User: What is the target, and where does the binder sit?

Expert: It is glycine cleavage system H protein from an unclassified Candidatus Heimdallarchaeota organism. The site is a largely acidic surface of strands and loops, with a helix at its edge.

User: The target sequence is: MDFIKIDNYEIATDRSYLTSHEWVKELPDGTWMMGISDYAQKMLREISYVQFEDVNEDFDAKDVIVVVEALKATGDIYAPFDCTLIEVNEVLEDSPELVTDSPYEKGYLIKIKPRSDDRSSLLSPQKYADLVTDELAEF

The starting minibinder is: NNYTKEENIAIIDALIPYMKKKTEAFVASGPSAEEGAAYTEYARGVFRYILQYGTRKQFKQFGAIWKFLRRGLREIRRIREAKEAGLIPQ

Co-folded model of the target and the binder:
């Protein structure tokens, strides 16, 4: 898997990103995997729980579809476009540390099916890298 | 907080059924978007308290209340939007 590197943060180049630091990756069957970036999980630190919604429920763009709870912070995970929740990563119920240890693979959060063709929220890996660079400059 | 682990667990055992009833009543009241947002922040504070001081089982129990709240608020919003769009009667 190829990465753009910004400081100690890795950005996988095979997927798209949101300004709220989620990643989304279209699968061959037309469903999309979704998770949080390496940058996001490092900013949250010790992830303790992942709270899922129910499978087969519909969500509108910008609805909170997953909540990631860390020791000192809460990460709201926003739907990238109108979608249906089709799968949750059930292993995270007992192993939430996988979000920290493998944010782009084993630590994925959900799979969704789009209900619209609107992709206006999606950033390329390079545009997301630029956003991370700008955020780090503000520290 | 100044409570022991056992005391926090006992508090949370009482808190969960209280929150269930309170959240059910709140959703049934048909809250505005602003009221829903405020209650969500209140519920989030309770959720974080349970995360920090409760058991994993208690956290999952509150998770069910959280799902009920979030689903209820989404349904209320969708009905409101449908009325505003003229898709159903006022």
């Amino acid at each position: 898997m190829d990465f753009i590197k910004i400081d100690n943060y890795e950005i996988a180049t095979d997927r798209s990103y949101l300004t709220s630091h989620e990643w989304v990756k279209e699968l061959p069957d037309g469903t999309w995997m979704m998770g949080i970036s390496d940058y996001a999980q490092k900013m949250l630190r010790e992830i303790s729980y992942v709270q899922f919604e129910d499978v087969n429920e519909d969500f509108d763009a910008k609805d909170v579809i997953v909540v990631v709870e860390a020791l000192k912070a809460t990460g709201d995970i926003y739907a990238p476009f109108d979608c249906t929740l089709i799968e949750v990563n059930e292993v995270l119920e007992d192993s939430p540390e996988l979000v920290t240890d493998s944010p782009y693979e084993k630590g994925y959060l959900i799979k969704i099916k789009p209900r619209s063709d609107d992709r206006s929220s999606l950033l390329s890996p390079q545009k997301y890298a630029d956003l991370v660079t700008d955020e780090l400059a503000e520290f | 907080n100044n409570y022991t682990k056992e005391e926090n667990i006992a508090i949370i055992d009482a808190l969960i059924p209280y929150m269930k009833k309170k959240t059910e009543a709140f959703v049934a009241s048909g809250p505005s978007a602003e009221e829903g947002a405020a209650y969500t922040e209140y519920a989030r504070g309770v959720f974080r308290y349970i995360l920090q001081y409760g058991t994993r089982k208690q956290f999952k129990q509150f998770g069910a209340i959280w799902k009920f709240l979030r689903r209820g608020l989404r349904e209320i919003r969708r009905i409101r939007e449908a009325k505003e769009a003229g898709l159903i009667p006022q």

How are variants compared?

Expert: Each faces the baseline, the best design so far. All structures and outcomes are computed predictions, with no binding measured. Residues belong to the binder unless marked as the target's.

User: Round 1 makes F59->V, G63->A and R71->K on helix 3. F59 rests on target Y49, G63 grazes target Q51, and R71 forms salt bridges with target D54 and E57. Is binding tighter or looser?

Expert: Tighter, by prediction, so all three carry forward. V59 and now F47 touch target Y49, the A63 backbone hydrogen-bonds to target Q51, and K71 merely rests against target E57. Alanine may steady the helix, but no substitution can take individual credit.

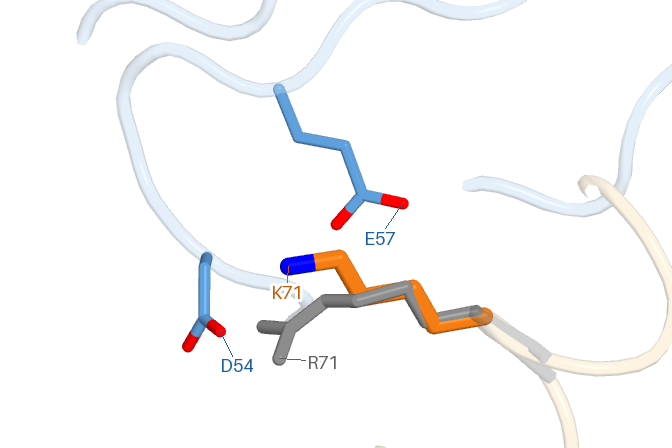
R71->K near target D54 and E57, with the old side chain gray, the new orange and target residues blue. In every panel, a dashed line is a polar contact in that particular model; some don't hold up in repeat predictions, and the text doesn't count them.

User: Round 2 is R74->Y on helix 3. R74 pairs with target E53 and E57 and lies against target F59. Does this weaken binding?

Expert: Yes, predicted binding is far weaker, and the baseline stays. Tyrosine only brushes target D63, and R48 and R77 each lose a salt bridge. This acidic patch probably needs arginine's charge.

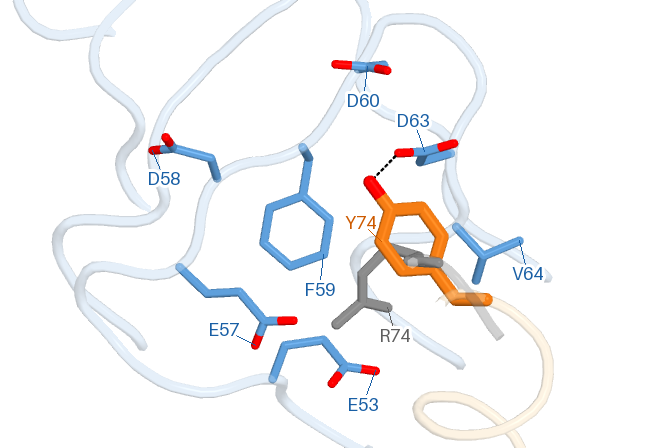
R74->Y near target E53, E57, F59 and D63.

User: Round 3 is A63->D, where the backbone bonds to target Q51. Is it a neutral change?

Expert: No, it is predicted to be beneficial and joins the baseline. D63 hydrogen-bonds to target Y49 and Q51, suggesting that a short hydrogen-bond acceptor suits their polar groups.

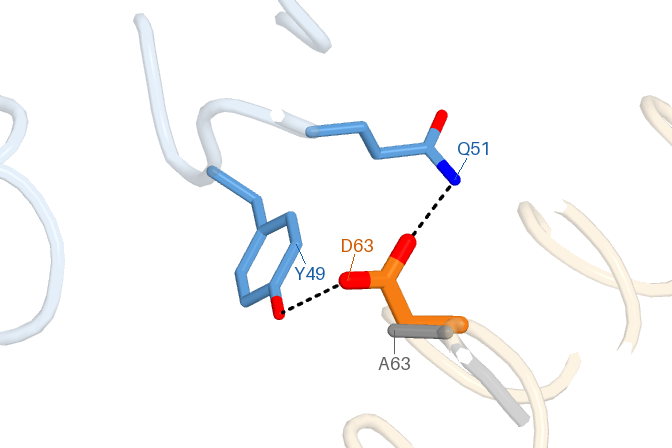
A63->D near target Y49 and Q51.

User: Round 4 combines K60->P, R74->K and R78->L on helix 3. K60 pairs with target E93, R74 with target E53 and E57, and R78 with target D60 and D63. Tighter or looser?

Expert: Far looser in the prediction, so none is kept. The binder cannot be placed reliably, leaving its contacts unknown. Proline may disrupt the helix, lysine shortens the reach and leucine removes a charge; any could contribute.

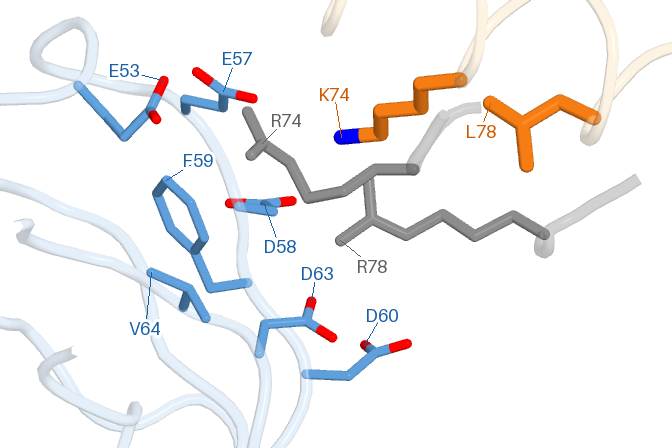
R74->K and R78->L near target E53, E57, D60 and D63.

User: Round 5 makes F47->N, V59->R and R74->Y. F47, on helix 2, touches target Y49, Q51 and E69; V59 touches target Y49; R74 bridges target E53 and E57. Is this a weaker binder?

Expert: Yes, much weaker as modelled, and the baseline holds. N47 hydrogen-bonds to target Q51 and Y74 to target D60, while R59 meets target Y49. Those contacts apparently cannot offset the lost packing and salt bridges, though the causes are entangled.

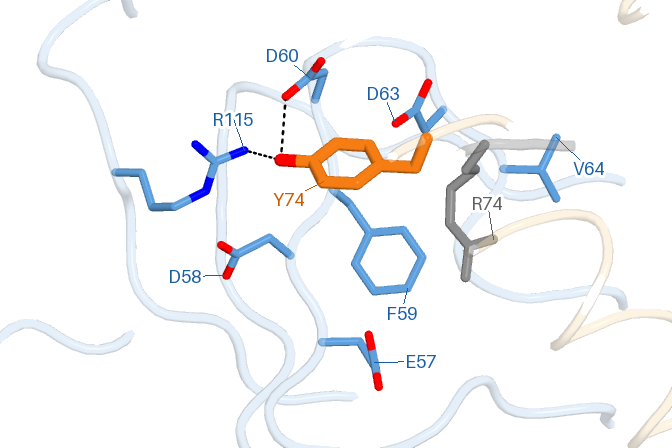
R74->Y near target E57, D58 and D60.

User: Round 6 applies R74->Y alone to this baseline, again replacing the partner of target E53 and E57. Is that neutral?

Expert: No, it is predicted to be highly detrimental and is dropped. No dependable binding position emerges. As in round 2, losing the charge is a likely cause.

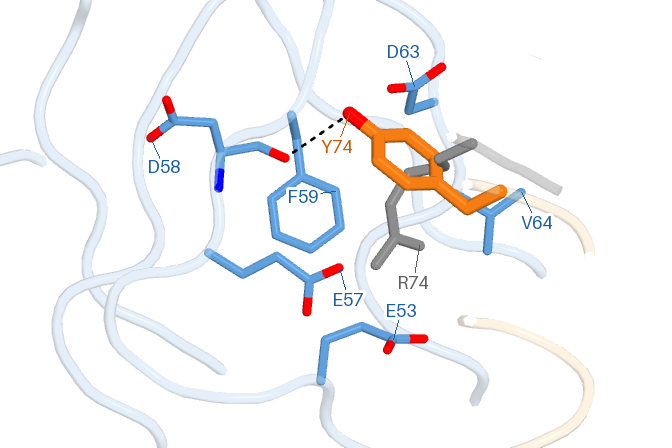
R74->Y near target E53, E57 and F59.

User: Round 7 pairs F47->M with W66->E. F47 contacts target Y49, Q51 and E69, while W66, on helix 3, leans on target Q51. Tighter or looser than the baseline?

Expert: Computed to be tighter, so both carry forward. M47 touches target Y49, and E66 hydrogen-bonds to target Q51 despite the like charge of target E69 nearby. R70 gains a salt bridge to target E53 and contact with target V67. Removing bulky rings may let the helices settle, but neither substitution is isolated.

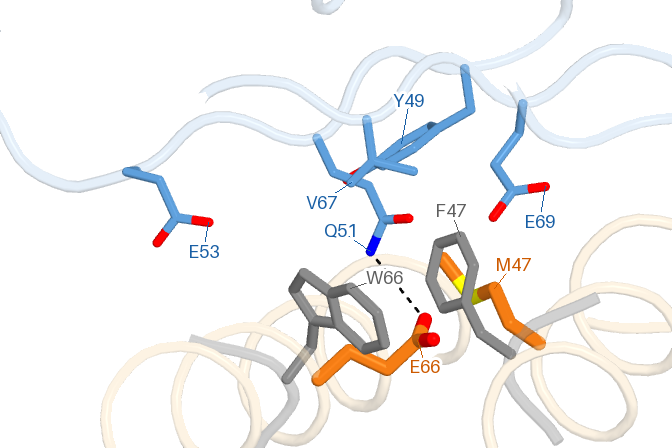
F47->M and W66->E near target Y49, Q51, E53, V67 and E69.

User: Round 8 is K71->R. K71 now pairs with target D54 and touches target E57. Does binding weaken?

Expert: It is predicted to be equivalent, so K71 stays. Arginine makes the same contacts, suggesting either positive side chain serves.

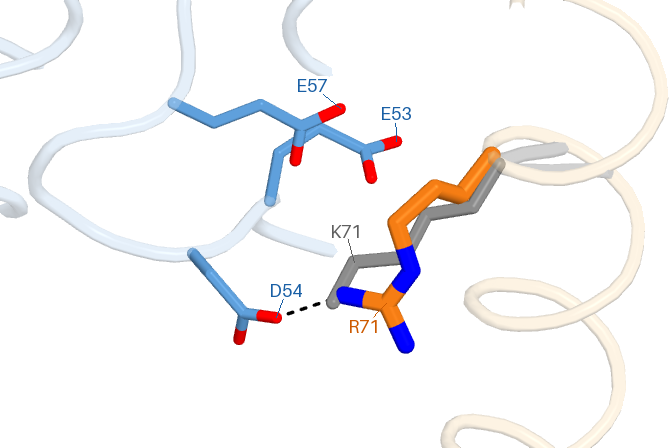
K71->R near target D54 and E57.

User: Round 9 makes R56->H, E66->Y and R78->K on helix 3. R56 pairs with target E93 and D94, E66 bonds to target Q51, and R78 holds target D60, D63 and the D58 backbone. Is the set neutral?

Expert: No, it is strongly detrimental in the model and is discarded. H56 has no lasting contact, Y66 rests on target Q51, and K78 keeps only the backbone bond. Lost salt bridges at both ends of the helix plausibly matter, though their shares are unknown.

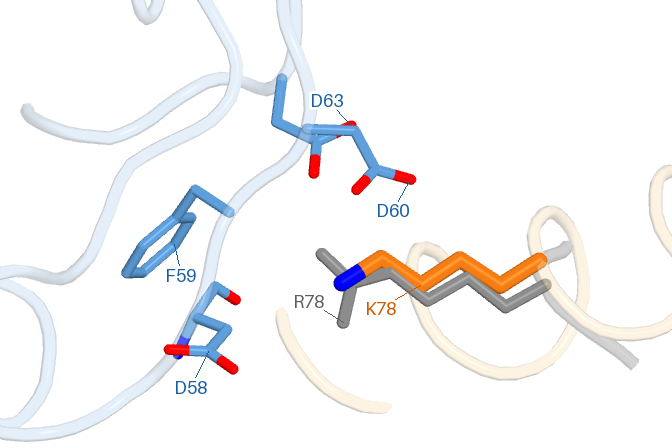
R78->K near target D58, D60 and D63.

User: Round 10 makes K21->R on helix 1 and E75->K on helix 3. Neither old residue consistently touches the target. Tighter or looser?

Expert: Neither; predicted affinity matches the baseline, which stays. The new residues also lack steady contacts, so extra positive charge seems to offer little without a partner.

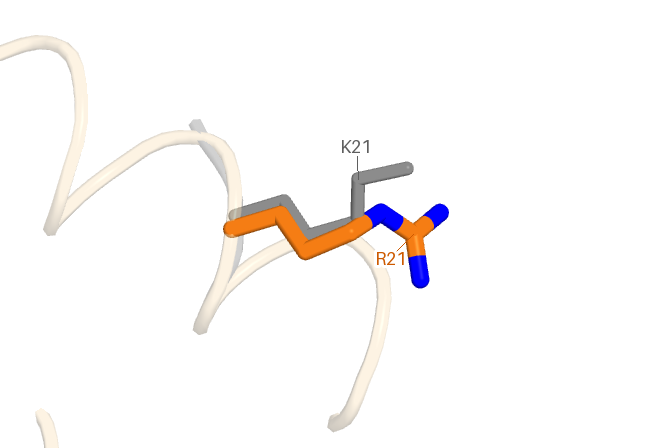
K21->R, with no target residue close enough to draw.

User: Round 11 is K67->Y on helix 3. K67 lies against target E53 and pairs with target D54. Does this make a weaker binder?

Expert: Yes, far weaker by prediction, so K67 stays. Tyrosine touches both and hydrogen-bonds to target D54, but the salt bridge disappears, and R70, R74 and R77 lose contacts. An uncharged hydrogen bond appears a poor replacement here.

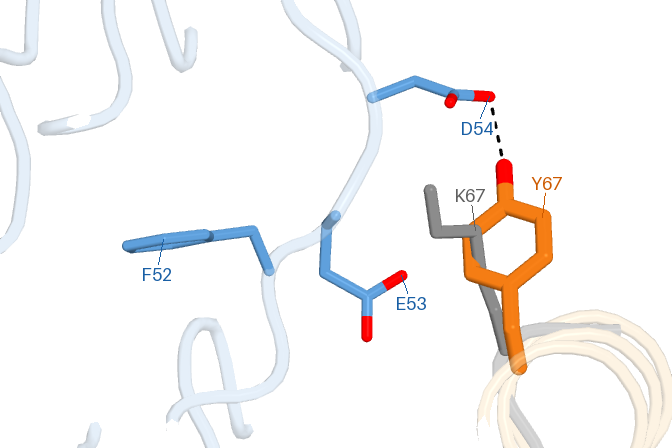
K67->Y near target E53 and D54.

User: Round 12 combines R48->K and Y49->F on helix 2 with D63->S. R48 pairs with target E69, binder Y49 has no regular partner, and binder D63 bonds to target Y49 and Q51. Is this neutral for binding?

Expert: Yes, neutral as computed, and the baseline stands. K48 keeps the salt bridge and bonds to the backbone of target A70 and A73. F49 remains unengaged, and S63 retains the bond to target Q51. Preserved charge and polarity probably explain the tolerance.

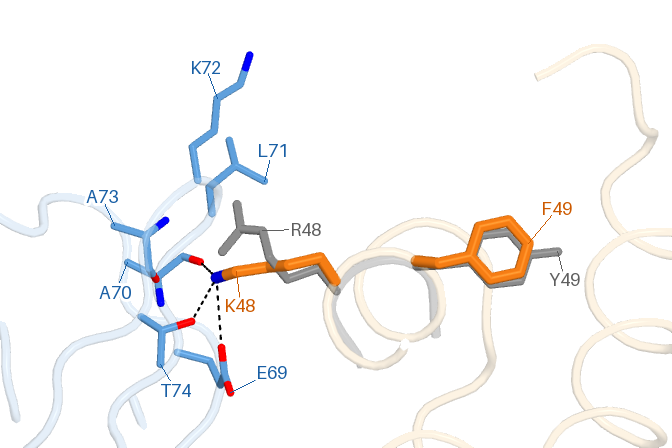
R48->K and Y49->F near target E69, A70 and A73.

User: Round 13 is M47->L, where methionine touches target Y49. Tighter or looser?

Expert: Neither; expected affinity is about the same, and M47 stays. Leucine rests against target E69 instead, apparently an even trade.

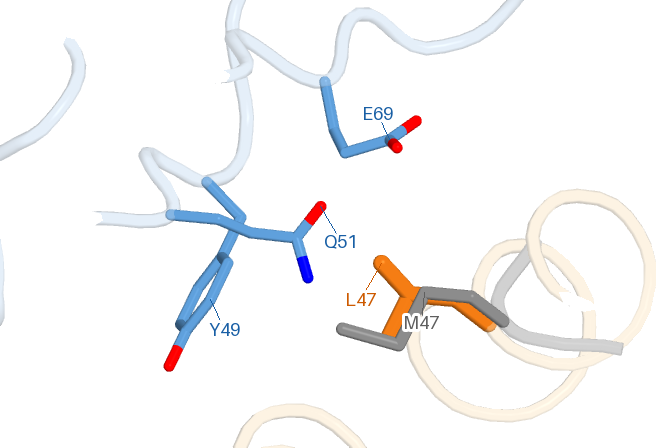
M47->L near target Y49, Q51 and E69.

User: Round 14 makes Y18->F, D63->S and E66->Q. Y18, on helix 1, has no stable target contact; D63 bonds to target Y49 and Q51, and E66 to target Q51. Is binding weaker?

Expert: Not weaker, just equivalent in the prediction, so the baseline remains. F18 stays unengaged, while S63 and Q66 both hydrogen-bond to target Q51. Hydrogen bonding may matter more than negative charge here.

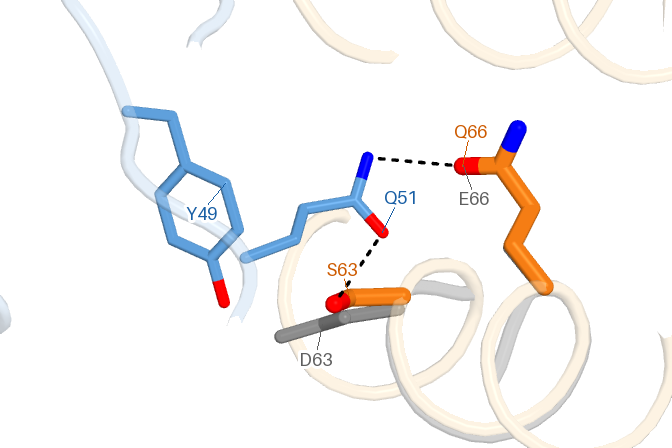
D63->S and E66->Q near target Y49 and Q51.

User: Round 15 is K60->M, replacing a salt-bridge partner of target E93. Is it neutral?

Expert: Yes, it is modelled as neutral, and K60 stays. Methionine only skims target Y49 and E93. The bridge seems dispensable, perhaps because R56 also engages target E93.

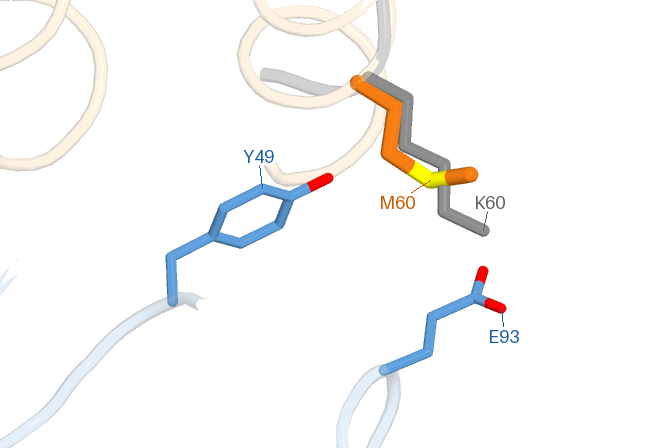
K60->M near target Y49 and E93.

User: Round 16 makes R48->W and L51->H on helix 2. R48 pairs with target E69, and L51 sits against target Y49 and E69. Tighter or looser?

Expert: Far looser as predicted, so neither is kept. W48 finds no steady partner, H51 touches only target Y49, and D63 loses its bond to target Q51. Losing hold of target E69 may be responsible, through either substitution or both.

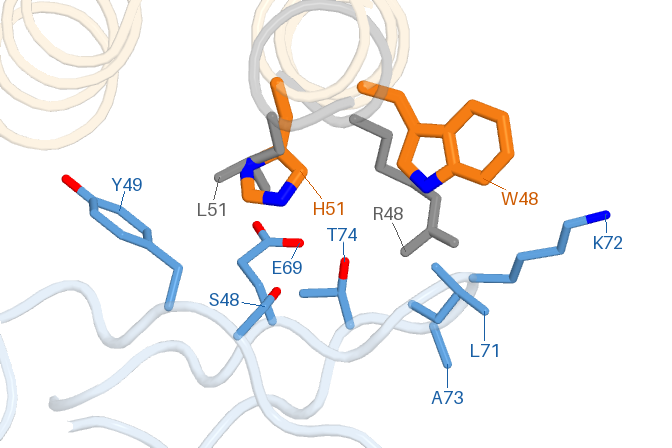
R48->W and L51->H near target Y49 and E69.

User: Which design is best overall?

Expert: The round 7 design, predicted to bind far better than the start. It carries F47->M, F59->V, G63->D, W66->E and R71->K.

Its sequence is: NNYTKEENIAIIDALIPYMKKKTEAFVASGPSAEEGAAYTEYARGVMRYILQYGTRKQVKQFDAIEKFLRKGLREIRRIREAKEAGLIPQ

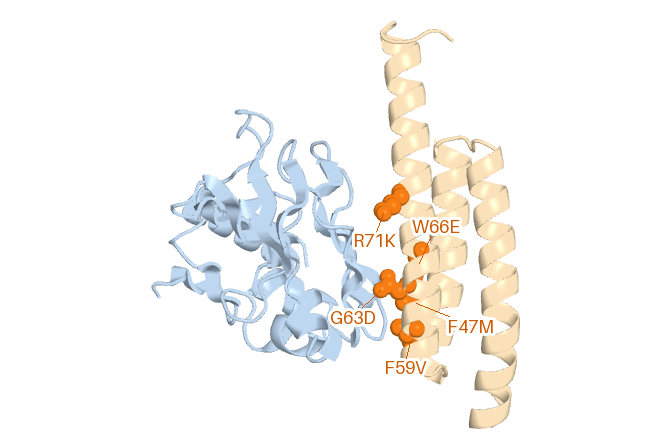
The final complex, with the target pale blue, the binder pale orange and side chains that differ from the start as orange spheres.

User: What does this target want from a binder?

Expert: The predictions favor positive side chains facing its acids. The clearest cases are R74, against target E53 and E57, and K67, against target D54. Combined substitutions also suggest keeping R56 near target E93 and D94, R78 near target D60 and D63, and arginine or lysine at 48 near target E69. Position 71 accepts either too.

Around target Y49 and Q51, they favor moderately sized nonpolar residues at binder positions 47, 51 and 59, with hydrogen-bonding residues at 63 (aspartate or serine) and 66 (glutamate or glutamine), though much of that evidence comes from grouped changes.

They disfavor tyrosine at 67 or 74 and, less certainly, tryptophan at 48 or proline within helix 3. Extra positive charge away from the interface brings no predicted gain.